# Reshaping a minibinder for a hemerythrin-like protein

The surface this binder covers is a mostly hydrophobic stretch of helices, bordered by a few charged residues and the target's N-terminal loop. It belongs to a hemerythrin-like metal-binding protein from Betaproteobacteria, and the 81-residue minibinder lays its first helix along it.

Target sequence: MPITRWNTDLSVGVEKLDTDHQQLIATMNTVFDALLQGNSASTARKALLTLQEYVNDHFLREEKWMLKNAYVELDRHKQEHDALRQHVARLLELPQHSDDQLAVEMLVVLRDWLLGHIARSDRAAAH

Starting design: MSIEELELVLNQALNMVLIKLWLRKGKKVYAKGGEAAARRYLLRKADEKLAEYPDSNEEERESLEEFRRNVDKYIRRDIRQ

Every structure and outcome here is predicted by computation, and none is measured. Each candidate is built on the working design, the best so far, and compared with it.

## Candidate 1: I3Y, E4Y, L10F, R24Q

The substitutions are I to Y at position 3, E to Y at 4, L to F at 10 and R to Q at 24. Binder I3 touches target A119, binder E4 has no steady partner, and binder L10 rests against target M28, R111, L114 and L115. Binder R24 forms a salt bridge with target D100 and a hydrogen bond to the backbone of L35.

The candidate underperforms in silico and has no reliable docked pose. Crowding at position 10 or the lost salt bridge could be responsible.

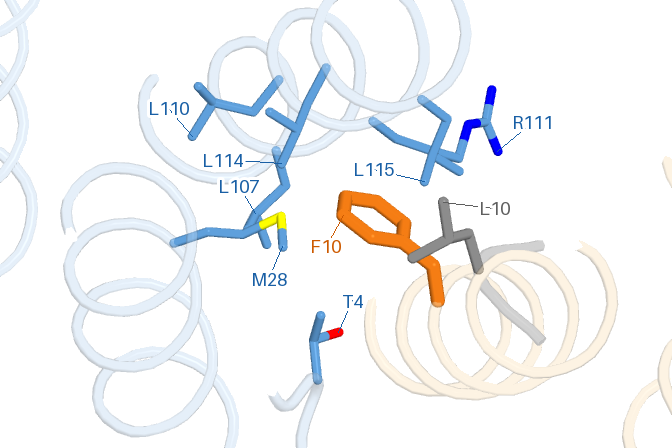
L to F at position 10, with the old side chain gray, the new one orange and target residues, including M28, R111 and L115, blue. These views use one predicted model apiece and draw its polar contacts as dashes; the discussion ignores those that don't recur across predictions.

## Candidate 2: A13I

A to I at position 13 enlarges a side chain that meets target I3 and F32. This underperforms in silico, leaving the binder's placement uncertain. There is probably too little room for a branched side chain.

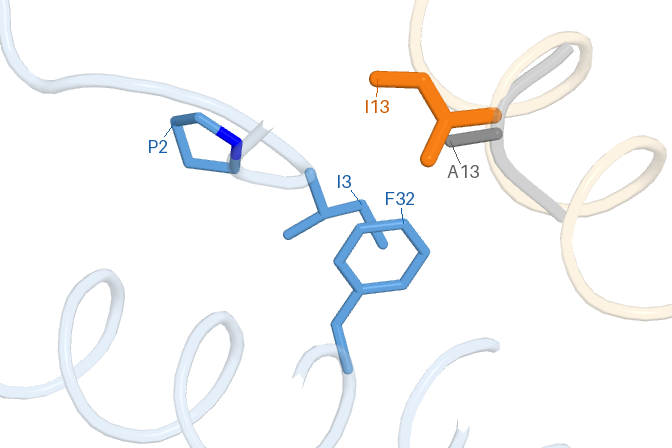
A to I at position 13, beside target P2, I3 and F32.

## Candidate 3: L10A, A13S, L18H

L to A at position 10 and A to S at 13 revisit those two sites, while L to H at 18 alters a contact with target V104. Together they underperform in silico, and no dependable complex emerges. All three reduce hydrophobic character, which may matter on this surface.

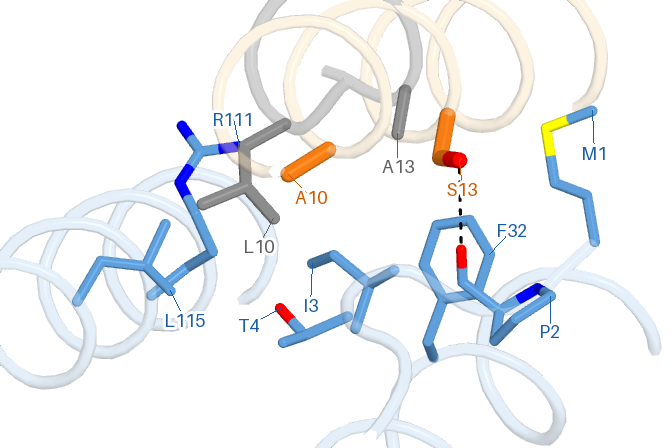
L to A at position 10 and A to S at 13, near target I3, F32, R111 and L115.

## Candidate 4: L10A

L to A at position 10 now comes alone, shortening the residue against target M28, R111, L114 and L115. It underperforms in silico, without a settled pose. Alanine likely leaves empty the space that leucine fills.

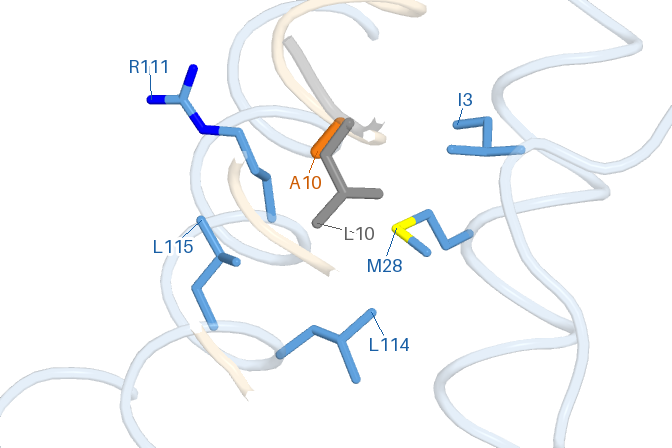
L to A at position 10, overlaid on the earlier pose, with target M28, R111, L114 and L115.

## Candidate 5: I3T, L10F, A13Q, L21F

This set combines I to T at position 3, L to F at 10, A to Q at 13 and L to F at 21. The old residues' target partners include A119, M28, F32 and L35, respectively. In silico the set underperforms and cannot be placed reliably. Bulk at position 13 is one suspect among several.

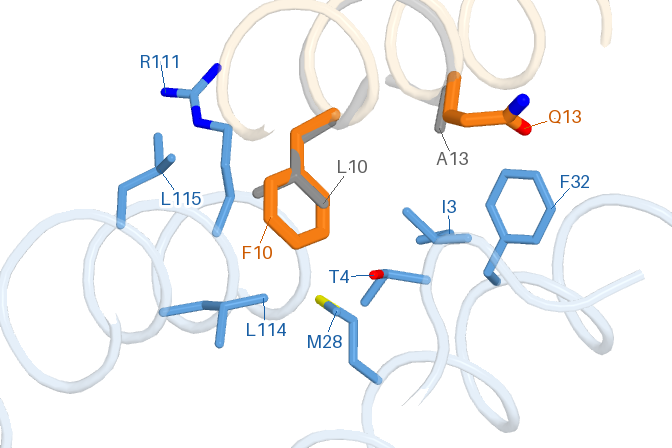
L to F at position 10 and A to Q at 13, overlaid on the earlier pose, near target I3, M28 and F32.

## Candidate 6: E7N

Binder E7 lies against target L115. With E to N at position 7, the design underperforms in silico and its docking becomes uncertain. Asparagine may be too short to lay enough carbon against that leucine.

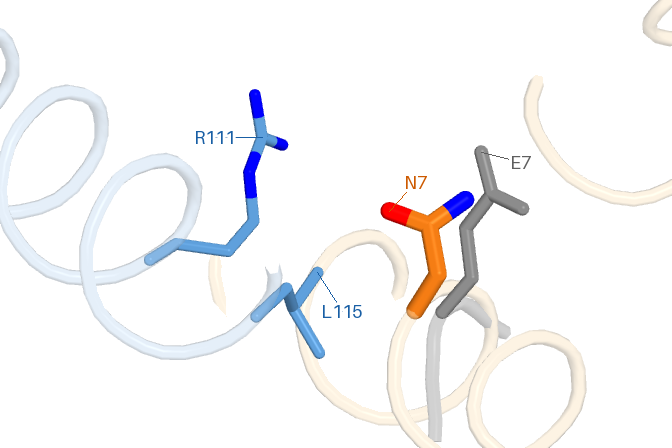
E to N at position 7, with target R111 and L115.

## Candidate 7: A13G

A to G at position 13 removes the methyl group facing target I3 and F32. The result outperforms the starting sequence in silico and becomes the working design. Glycine only grazes those residues. It usually destabilizes a helix, but here it may let the binder sit closer.

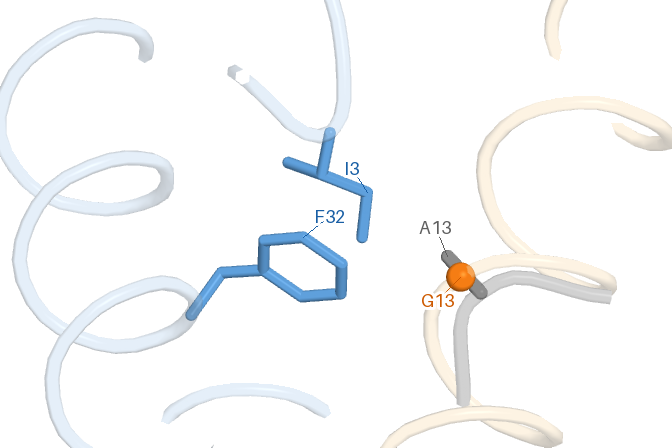
A to G at position 13, facing target I3 and F32.

## Candidate 8: N11D

N to D at position 11 puts a charge on a residue that hydrogen-bonds to target R111. The candidate underperforms in silico, with no trustworthy pose. An acid beside arginine looks attractive, but this site may need a neutral amide.

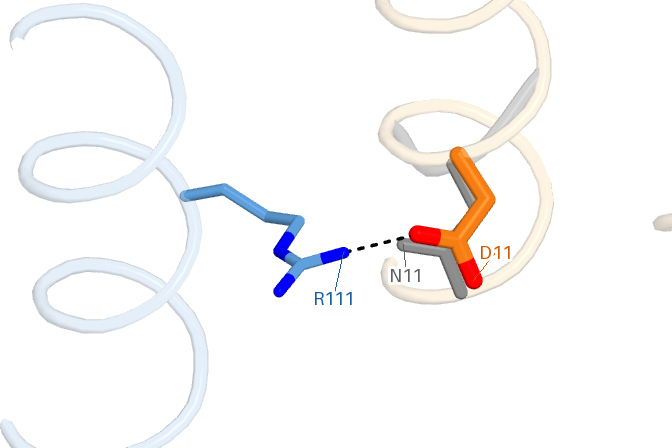
N to D at position 11, beside target R111.

## Candidate 9: L18A

L to A at position 18 trims the side chain touching target V104. It outperforms the working design in silico by a wide margin and is carried forward. The alanine makes no steady contact, but binder L14 now reaches target L107. The larger residue may have kept the helix from settling.

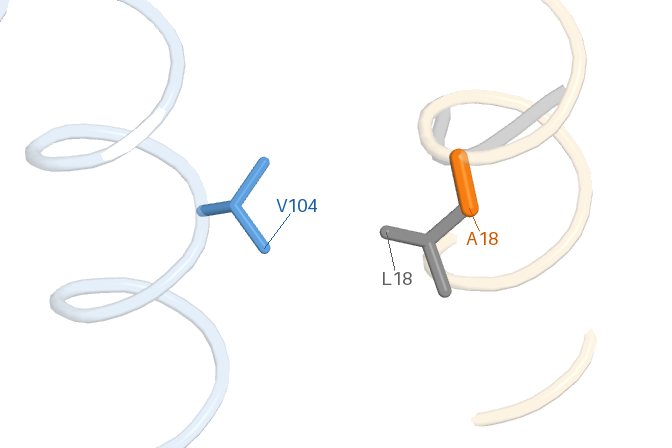
L to A at position 18, beside target V104.

## Candidate 10: N11E

N to E at position 11 replaces the hydrogen-bond partner of target R111 with a longer acid. This underperforms badly in silico, and the pose is unresolved. Both acids lose, perhaps because stripping water from a charge costs more than pairing with arginine repays.

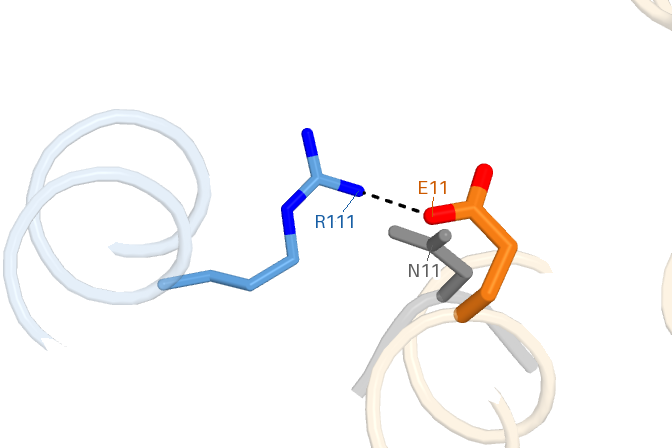
N to E at position 11, beside target R111.

## Candidate 11: L6M, V9A, L10K

Here L to M at position 6 joins V to A at 9 and L to K at 10. In the working design, position 6 touches target L114 and L115, position 9 meets target T4, and position 10 contacts target I3, T4, R111 and L115.

The trio underperforms heavily in silico and yields no convincing complex. Lysine in a largely hydrophobic site beside an arginine is a plausible cause, though it is not tested alone.

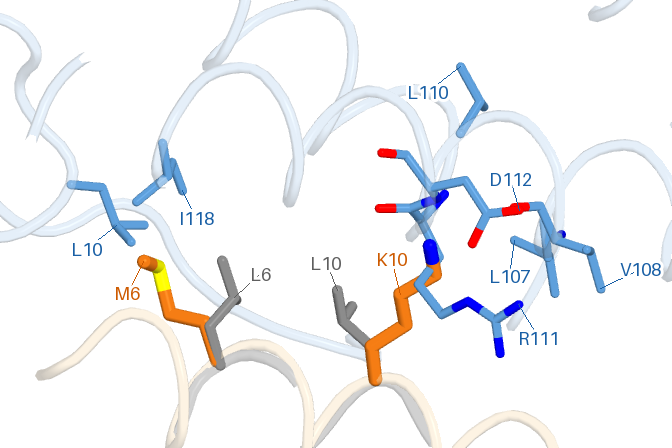
L to K at position 10 and L to M at 6, overlaid on the earlier pose, near target L107, R111 and I118.

## Candidate 12: L14I, V17A, L21V, E58Y

The substitutions are L to I at position 14, V to A at 17, L to V at 21 and E to Y at 58. Position 14 touches target L107, V108 and R111; position 17 meets target F32, L35 and L36; and position 21 meets target L35 and D100. Position 58, in the third helix, has no steady partner.

This candidate outperforms in silico, and all four are kept. Binder I14 retains its partners, A17 touches target F32, V21 touches target D100, and Y58 stays off the interface. Smaller side chains may again ease the fit, but no single substitution can take the credit.

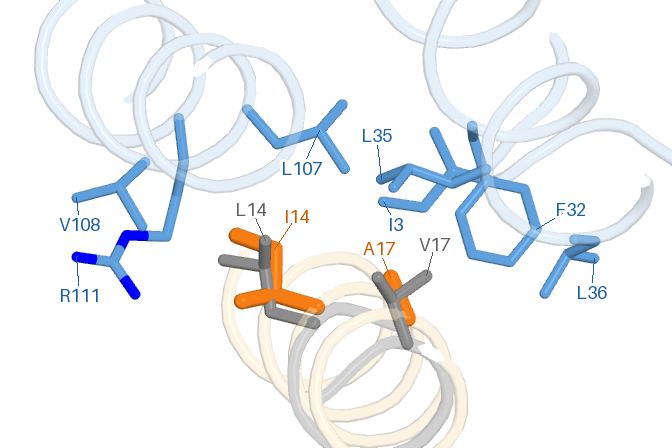
L to I at position 14 and V to A at 17, near target F32, L35, L107 and V108.

## Candidate 13: Y74A

Y to A at position 74 removes a third-helix ring with no lasting target contact. The design underperforms sharply in silico and loses its defined pose. Interface contacts do not explain this; the tyrosine may support the binder's own fold.

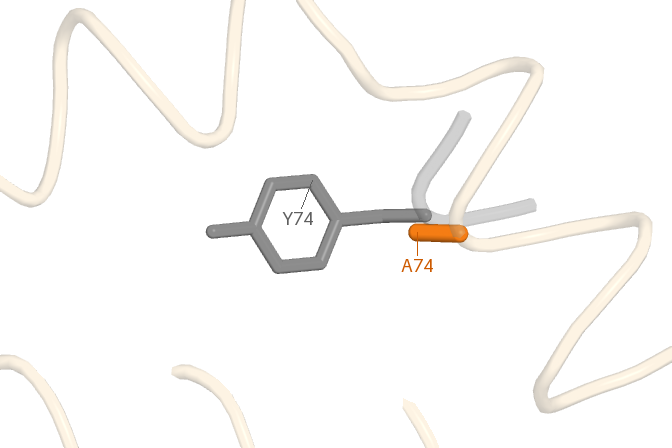
Y to A at position 74, with no target residue close enough to show.

## Candidate 14: M1K, V21H, K49F

M to K at position 1, V to H at 21 and K to F at 49 come together. Binder M1 touches target L10, binder V21 touches target D100, and binder K49, in the second helix, brushes target V108. In silico the combination underperforms by a large margin, with no clear docking. Polar replacements at positions 1 and 21 may disrupt packing, though the effects cannot be separated.

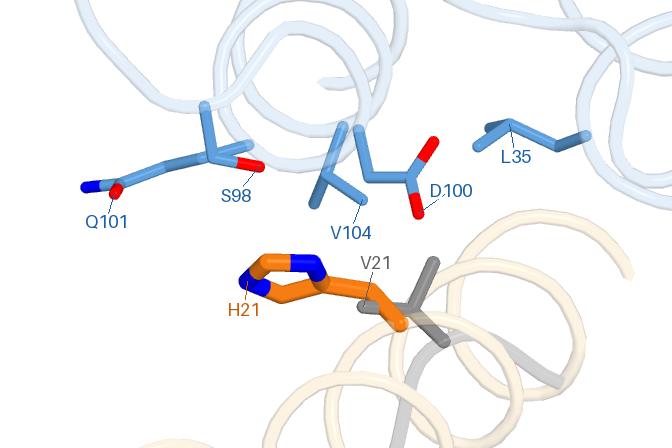
V to H at position 21, near target L35, D100 and V104.

## Candidate 15: E7R, V9E, K25E

E to R at position 7 and V to E at 9 alter contacts with target L115 and T4, respectively, while K to E at 25 changes a residue without a steady partner. The candidate outperforms in silico and becomes the working design. Binder R7 still lies against target L115, consistent with length mattering there, and binder E9 hydrogen-bonds to target T4. Any of the three could contribute.

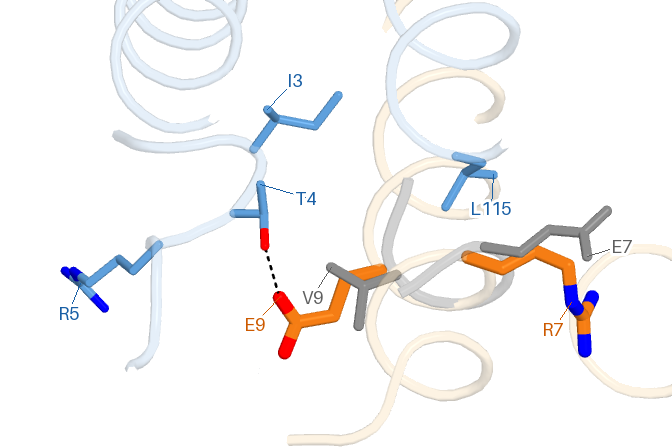
V to E at position 9 and E to R at 7, near target T4, R5 and L115.

## Candidate 16: E59Y

E to Y at position 59 changes a third-helix residue with no regular target contact. It performs about the same in silico and is not kept. The tyrosine finds no partner either, and a contact between binder M16 and target M1 disappears at no evident cost.

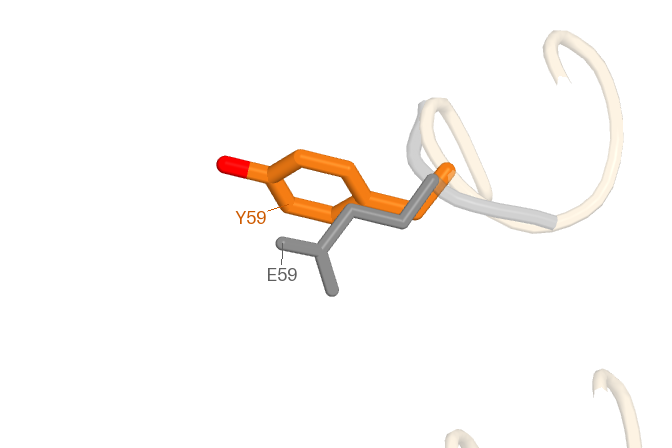
E to Y at position 59, with no target residue close enough to show.

## The final design

Candidate 15 is the best overall, far outperforming the start in silico with a confidently predicted interface. It carries E7R, V9E, A13G, L14I, V17A, L18A, L21V, K25E and E58Y.

Final sequence: MSIEELRLELNQGINMAAIKVWLREGKKVYAKGGEAAARRYLLRKADEKLAEYPDSNYEERESLEEFRRNVDKYIRRDIRQ

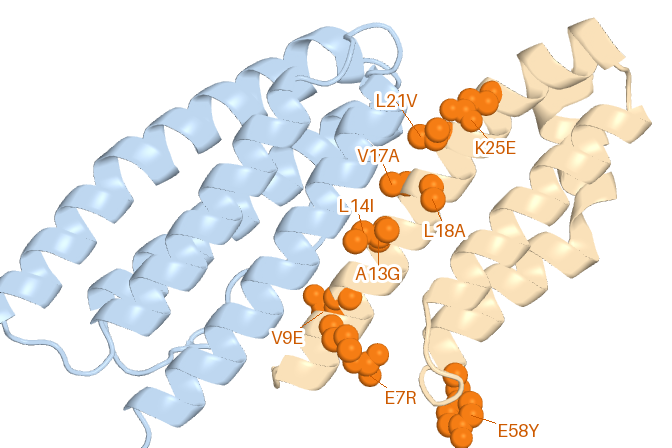
The final complex, with the target pale blue, the binder pale orange and side chains that differ from the start as orange spheres.

## What this target wants

The predictions favor a helix with aliphatic side chains at binder positions 3, 6, 10 and 14, covering the target helix from L107 to A119. They prefer very small residues at 13 and 18, and accept alanine at 17 and valine at 21.

Polar contacts complete the modelled interface: a neutral asparagine at 11 for target R111, glutamate at 9 for target T4, and arginine at 24 for target D100. A long side chain at 7 appears to suit target L115.

The predictions argue against shrinking the leucine at 10, adding bulk at 13, placing an acid at 11, or removing the ring at 74, even though it makes no steady contact with the target.